Student: The target is a bacterial L,D-TPase catalytic domain-containing protein.

Target sequence: MLYAYVDDTVVASFLVSTGLPDTPTVTGTYYVYVKYLYADMTGPGYYLPDVPYTMYFYNDYGIHGTYWHNNFGQPMSHGCINMETSDAEWLYYWSYVGIMVYIHY

Starting binder: SILKDAIAKTAAQLRAASDQTIADAARQDPETARRKGAPPEEYRARISRRTRRSIERMLRKLEREGGTHRMGIEVRLQ

Co-folded model of the target and the binder:
């Protein structure tokens, strides 16, 4: 689950997919450092062109829209946070470069 | 950041959403370039009405409450 909050109040919540057991999503406190309306994503054994609403927070890890699966709530990624594209649109325009991303169990 | 007004940042992004999409992709794929390389005002016009209304409603509420607000994202893993 991903939560958008203001002060101590959750203003939106979304079901998301995170890293597979062999490629887990990192935990910790991060900050979005760059946003792209569309970004190409590549890695070992995959190429995903034009990934929409991409918000990078650490190295190649980001929160983004997803057009290649609908298995939200299940581990699916190589470490990124996969959102349904309409949810990612909301988060993209709500967030800003410098916003905190807190990831934990 | 701590001393900056998150409301103002979000409002500015909503007003002037700039496309920082990869220029190389636009040069390599003319059909994609027409879709992605449109002027910033065209990209801003593509934000869904539902998303714009949702965010504007939230911003108006926060302005009525006044003060400085801190915004953030929390991801809870399984």
């Amino acid at each position: 689950m991903l939560y958008a909050y203001v002060d101590d109040t959750v203003v939106a919540s979304f079901l998301v997919s995170t890293g597979l057991p062999d490629t887990p999503t990192v935990t910790g406190t991060y900050y979005v450092y760059v946003k792209y309306l569309y970004a190409d994503m590549t890695g070992p054994g995959y190429y995903l062109p034009d990934v929409p609403y991409t918000m990078y927070f650490y190295n190649d890890y980001g929160i983004h829209g997803t057009y290649w699966h609908n298995n939200f709530g299940q581990p699916m990624s190589h470490g990124c946070i996969n959102m349904e594209t309409s949810d990612a649109e909301w988060l993209y325009y709500w967030s800003y470069v410098g916003i905190m991303v807190y990831i934990h169990y | 950041s701590i001393l900056k007004d998150a409301i103002a940042k979000t409002a500015a992004q909503l007003r002037a959403a700039s496309d920082q999409t990869i220029a190389d992709a636009a040069r390599q794929d003319p059909e994609t370039a027409r879709r992605k390389g449109a002027p910033p005002e065209e990209y801003r016009a593509r934000i869904s009405r539902r998303t714009r209304r949702s965010i504007e409603r939230m911003l108006r509420k926060l302005e009525r409450e006044g003060g400085t607000h801190r915004m953030g994202i929390e991801v809870r893993l399984q």

Tutor: All structures and binding outcomes here are computed predictions, not measurements.

Student: The first round makes K36A and I73Q. Binder K36, in the first helix, grazes target Y38. I73, in the binder's strand, nestles among target L2, I63, L91, I99 and V101, pairing its backbone with M100 and Y102. What happens?

Tutor: The pair is predicted to be deleterious, so the starting design remains the incumbent. No reliable pose emerges. A polar amide among hydrophobic side chains is probably costly, though K36A could contribute.

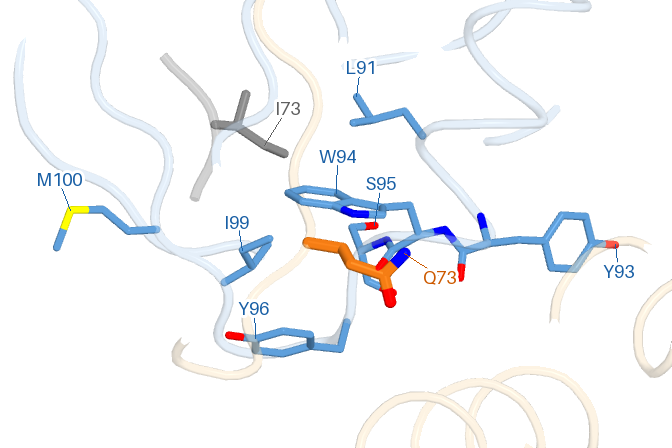
I73Q overlaid on the earlier pose near target L91 and I99, with the old side chain gray, the new orange and target residues blue. Here and below, any dashes link polar atoms that lie close in one sampled model; the description keeps to bonds found in a majority of the models.

Student: What about Q13H with I73R, at that same hydrophobic site? Q13, in the first helix, hydrogen-bonds to target K35 and the S95 backbone and touches Y96.

Tutor: This variant is also predicted to bind worse, and its placement is uncertain. Burying arginine's charge is a plausible cause, but the two mutations cannot be separated.

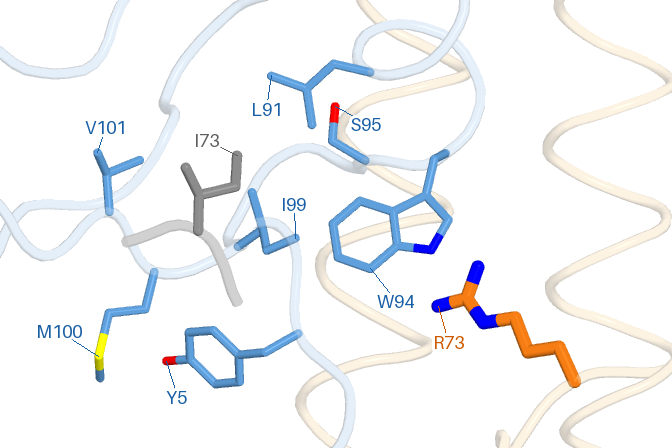
I73R overlaid on the earlier pose, with target L91, I99 and V101.

Student: Next come I22L and L77V. Helical I22 has no stable contact. L77, just past the strand, touches target T18, T25, I103, H104 and Y105.

Tutor: They are predicted to be neutral, and the incumbent stays. Valine loses target I103 but keeps the rest, including backbone pairing with H104, so a shorter hydrophobic group seems adequate.

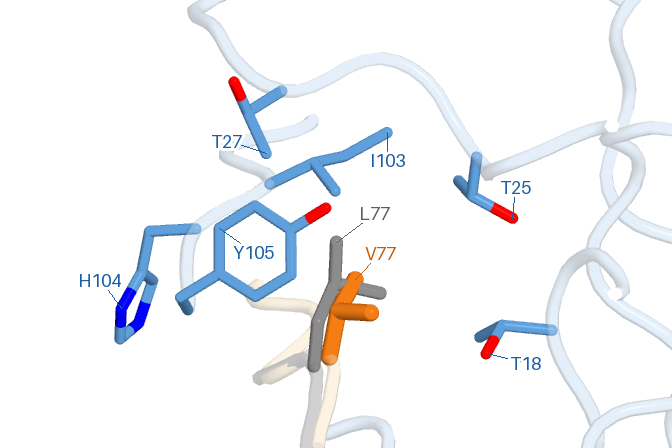
L77V with target T18, T25, I103, H104 and Y105.

Student: And E74W with Q78V? Strand residue E74 pairs with target Y3, lies against Y3 and Y5, and hydrogen-bonds to H104. The binder's terminal Q78 brushes target Y105.

Tutor: Predicted binding is about the same. Tryptophan trades target H104 for Y102 while keeping Y3 and Y5, and valine still only brushes Y105. The preserved backbone pairing may matter more than the side chain.

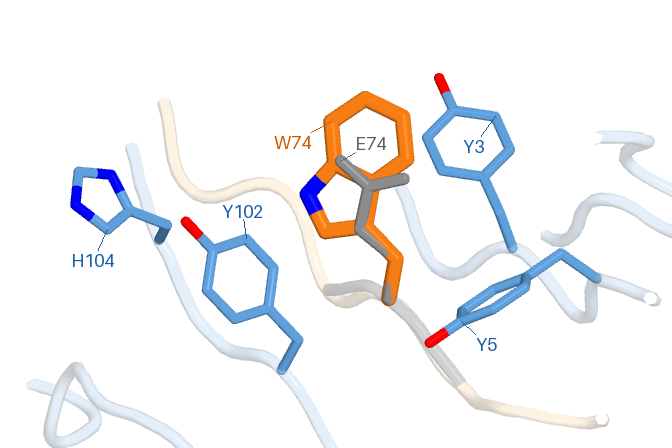
E74W with target Y3, Y5, Y102 and H104.

Student: Round five combines R70S, I73L and L77K. The loop backbone at R70 hydrogen-bonds to target D7, while I73 and L77 occupy the sites already described.

Tutor: The combination is predicted to be deleterious, with no dependable pose. Keeping position 73 hydrophobic is evidently no guarantee. Leucine's shape, lysine's charge or the loss of arginine could each be responsible.

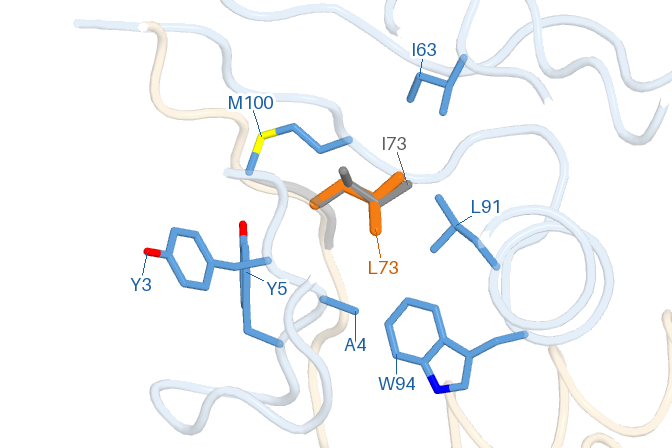
I73L with target I63, L91, W94 and M100.

Student: How about T10M, S54Y and I55F? Loop residue T10 touches target W94 and hydrogen-bonds to its backbone. In the binder's second helix, S54 hydrogen-bonds to target W90, and I55 rests on target W90, Y93 and W94.

Tutor: These are predicted to be neutral. The binder shifts, with methionine meeting target Y31, Y33 and G98, tyrosine meeting V97, and phenylalanine meeting G98. The new contacts may roughly compensate for the old.

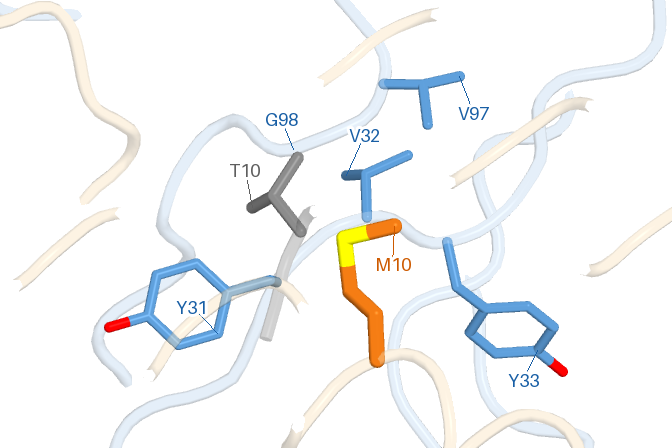
T10M near target Y31, Y33 and G98, with the old binder overlaid on the new pose.

Student: Then A17S, I22L and E74F? Helical A17 touches target Y93, I22 has no regular partner, and E74 lies on target Y3, Y5 and H104.

Tutor: Again, predicted binding hardly changes. Serine keeps target Y93 and adds a hydrogen bond through its own backbone, leucine reaches L37, and phenylalanine adds Y102 but loses the H104 hydrogen bond. That tyrosine-rich surface seems to accept aromatics without clearly rewarding them.

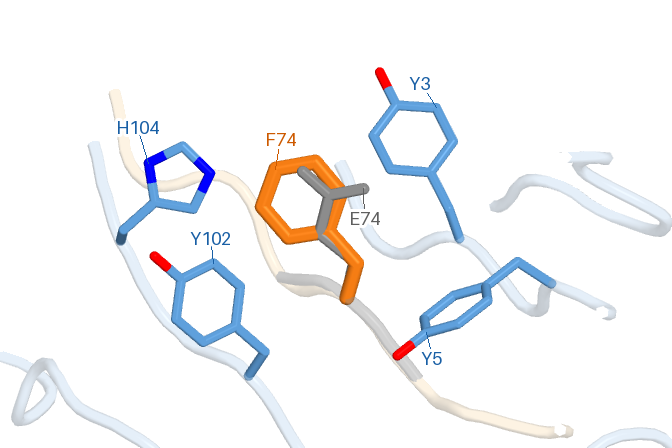
E74F with target Y3, Y5, Y102 and H104.

Student: Round eight makes K9D, I55K and I73Y. Loop residue K9 leans on target Y96, I55 on target W90, Y93 and W94, and I73 fills its hydrophobic site.

Tutor: The set is predicted to be neutral. In a shifted pose, aspartate has no stable contact, while lysine touches target W94 and hydrogen-bonds to the Y93 backbone. Tyrosine retains the strand pairing and hydrogen-bonds to the backbones of target L91 and S95. Its ring may supply packing while its hydroxyl finds partners.

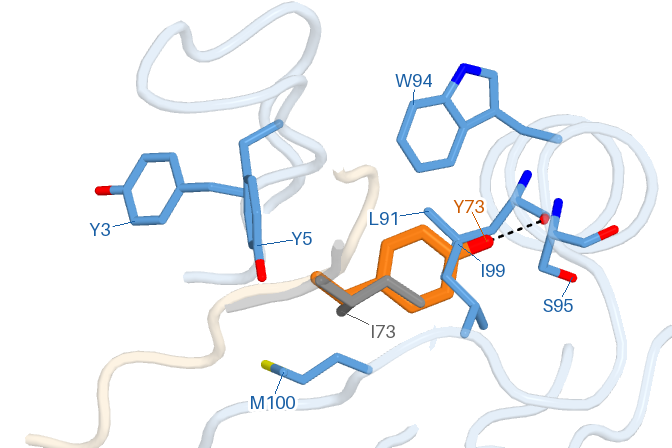
I73Y with target L91, W94, S95 and I99.

Student: What of T10V and Q20W? T10 has that hydrogen bond to the target W94 backbone, and helical Q20 has no consistent contact.

Tutor: The prediction is neutral, leaving the starting design as incumbent. Valine touches target W94 without the hydrogen bond, suggesting that bond is dispensable. Tryptophan merely skims target Y53 and E89.

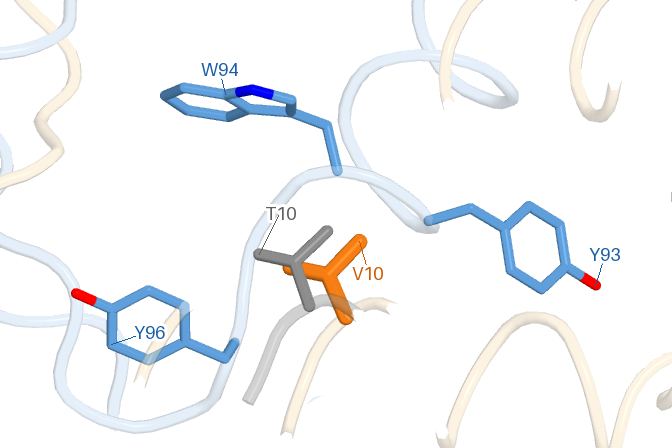
T10V with target Y93, W94 and Y96.

Student: Next are D5G and A17M. D5, in the opening loop, has no stable partner, and A17 sits against target Y93.

Tutor: This design is predicted to bind far better and becomes the incumbent. The pose shifts: methionine lies on target Y96, and glycine's backbone hydrogen-bonds to Y31. Binder I2 and L3 now reach target Y5, while binder T10 leaves target W94. Glycine's flexibility and methionine's longer hydrophobic reach may favor this arrangement, but neither earns the credit alone.

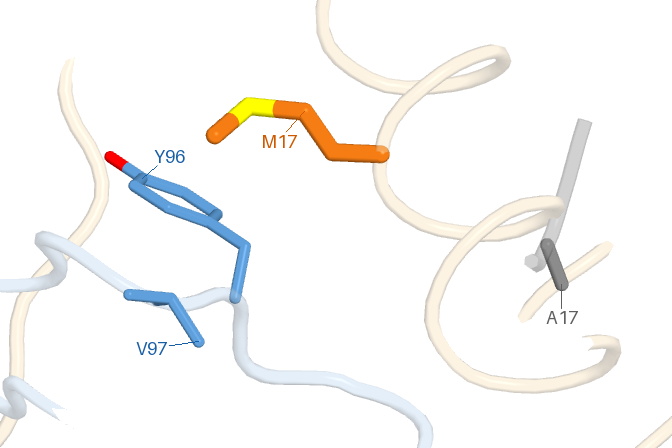
A17M near target Y96 and V97, with the old binder overlaid on the new pose.

Student: On that incumbent, what do T21V, I22W and S54I do? In the first helix, T21 hydrogen-bonds to target K35 and touches Y92 and Y93, while I22 touches target Y93. S54 hydrogen-bonds to target W90.

Tutor: They are predicted to be deleterious. Valine touches target Y92, Y93 and Y96 but loses K35, tryptophan stays on Y93, and isoleucine scarcely reaches W90. Binder S48 also loses its hydrogen bonds to target E89. Removing the two hydroxyls may cost polar contacts that bulk cannot replace.

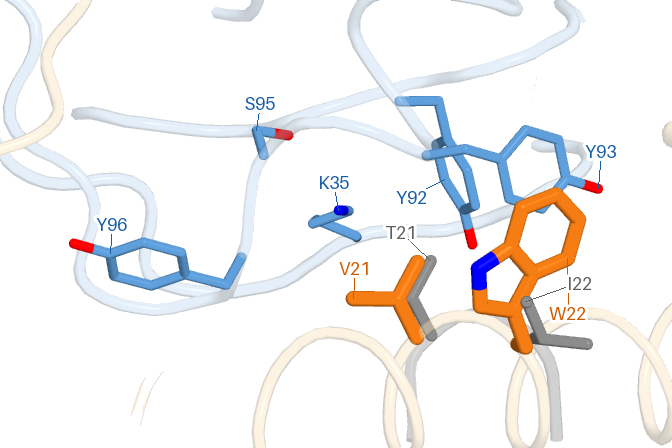
T21V and I22W with target K35, Y92, Y93 and Y96.

Student: And K4E, T21S and T51V? Loop residue K4 has no regular contact, and T21 holds target K35. T51, in the second helix, hydrogen-bonds to target E89 and touches W90 and Y93.

Tutor: Predicted binding is far worse. The binder moves, placing serine at target N59 and valine at Y33 and V97, while binder I2 and L3 leave target Y5. Serine lacks threonine's methyl and valine its hydroxyl, so threonine's mix of packing and hydrogen bonding may matter at either site.

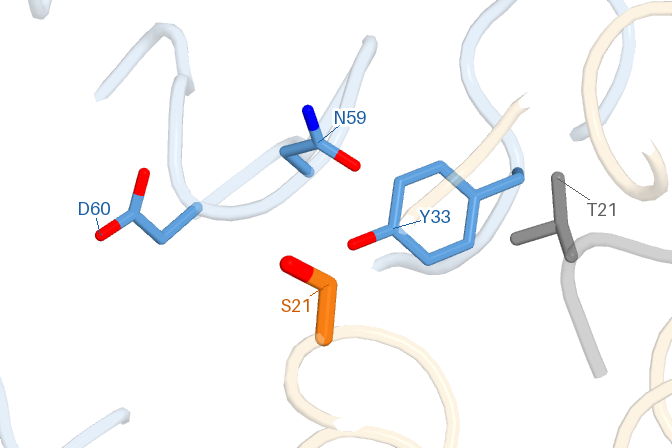
T21S near target Y33, N59 and D60, with the old binder overlaid on the new pose.

Student: Round thirteen brings I7P, S18A and R50A. Loop residue I7 grazes target Y96, helical S18 grazes target Y93, and R50, in the second helix, has no stable contact.

Tutor: The trio is predicted to be beneficial and joins the incumbent. Proline lightly touches target Y31, Y96 and G98, and the alanines add nothing new, so contacts do not explain the gain. Perhaps proline restrains the loop and alanine supports the helices.

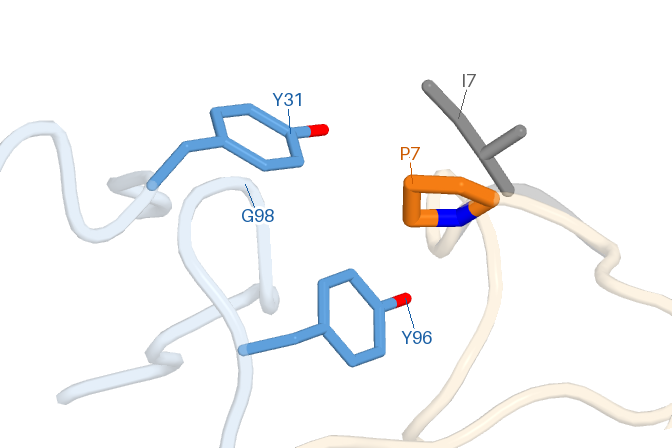
I7P with target Y31, Y96 and G98.

Student: What about K9Y and D29G? K9 leans on target Y96, and D29, in the first helix, brushes target L37.

Tutor: The variant is predicted to bind better, so both carry forward. Tyrosine keeps target Y96, and glycine still brushes L37. Elsewhere, binder K36 gains salt bridges to target D40 and D50, and binder Y43 meets target Y38, although binder G5 loses its hydrogen bond. Aromatic packing or repositioning toward the acidic patch could explain the gain.

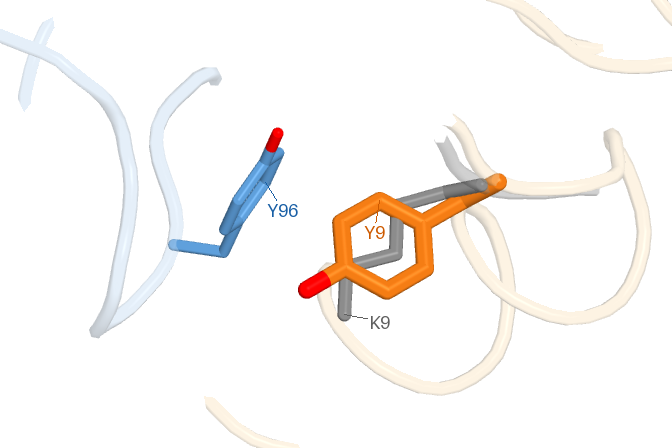
K9Y with target Y96.

Student: Then Y43M and M71N? Loop residue Y43 touches target Y38 and hydrogen-bonds to D50. M71, starting the strand, lies against target V6, W94 and Y96.

Tutor: Together they are predicted to be strongly deleterious. The new methionine only grazes target Y93, and binder K36 loses both salt bridges. Asparagine keeps the same neighbors but is polar in a hydrophobic setting. Either mutation could be costly.

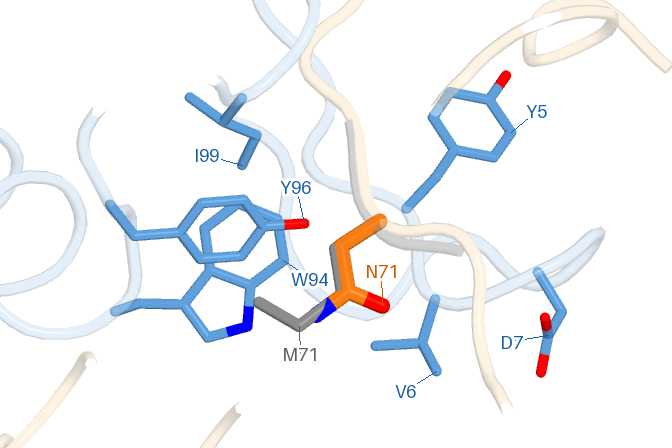
M71N with target V6, W94 and Y96.

Student: How do E42N, I73V and E74P fare? Loop residue E42 skims target Y38, I73 fills its hydrophobic site, and E74 pairs with target Y3 and hydrogen-bonds to Y5 and H104.

Tutor: Their predicted effect is neutral, so the incumbent stands. Asparagine still skims target Y38, valine keeps L2, L91 and V101 but loses I63 and I99, and proline rests on Y3 and Y5. The modelled strand pairing persists, which may explain the tolerance.

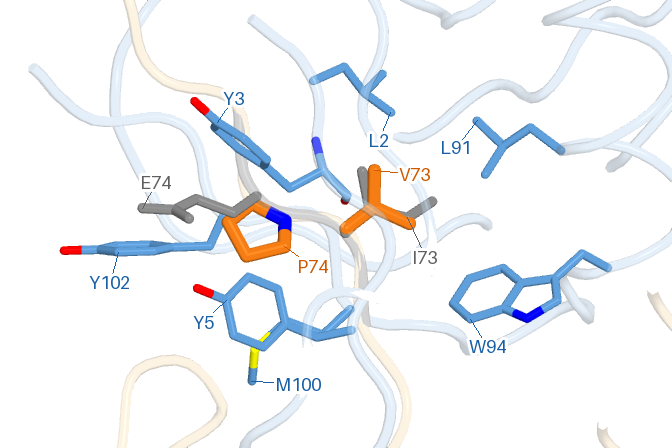
I73V and E74P with target L2, Y3, Y5 and L91.

Student: And A25F with R76F? Helical A25 touches target Y92. Strand residue R76 pairs with target M1 and lies on Y3.

Tutor: This design is predicted to bind far worse. Binder F25 spreads over target K35, L37, Y92 and Y93, and F76 adds target H104 and Y105, but binder T21 loses target K35. The ring at 25 may crowd out that interaction, though its effect is not isolated.

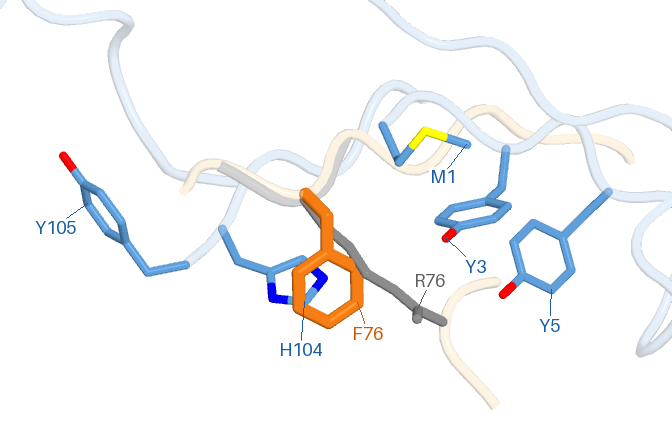
R76F with target M1, Y3, H104 and Y105.

Student: Which design is best overall?

Tutor: The incumbent from round fourteen, carrying D5G, I7P, K9Y, A17M, S18A, D29G and R50A. It is predicted to bind far better than the start, with a confidently modelled interface.

Final binder: SILKGAPAYTAAQLRAMADQTIADAARQGPETARRKGAPPEEYRARISRATRRSIERMLRKLEREGGTHRMGIEVRLQ

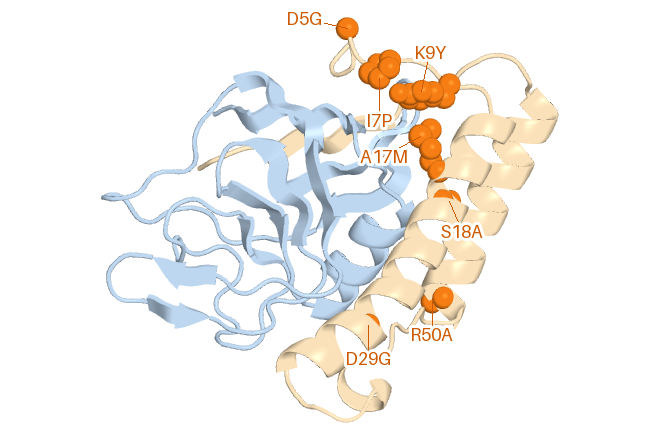
The final complex, with the target pale blue, the binder pale orange and side chains that differ from the start as orange spheres.

Student: What does this target want from a binder?

Tutor: The predictions favor a strand around binder positions 71 to 76 that pairs with both ends of the target chain, with hydrophobic side chains at 71, 73, 75 and neighboring 77. Position 74 is permissive, and 73 accepts valine or tyrosine in the combinations tried.

They also favor binder Y9 and M17 against target Y96, with glycine at 5 and proline at 7 in the opening loop. Hydroxyl-bearing binder T21, T51 and S54 suit target K35, E89 and W90 respectively, while binder K36 and Y43 engage the target's Y38, D40 and D50 patch.

They disfavor designs with glutamine or arginine at 73, asparagine at 71, bulk at 25, or replacements for binder T21, T51 and Y43. Because every round combines mutations, each of these single-position preferences remains an inference.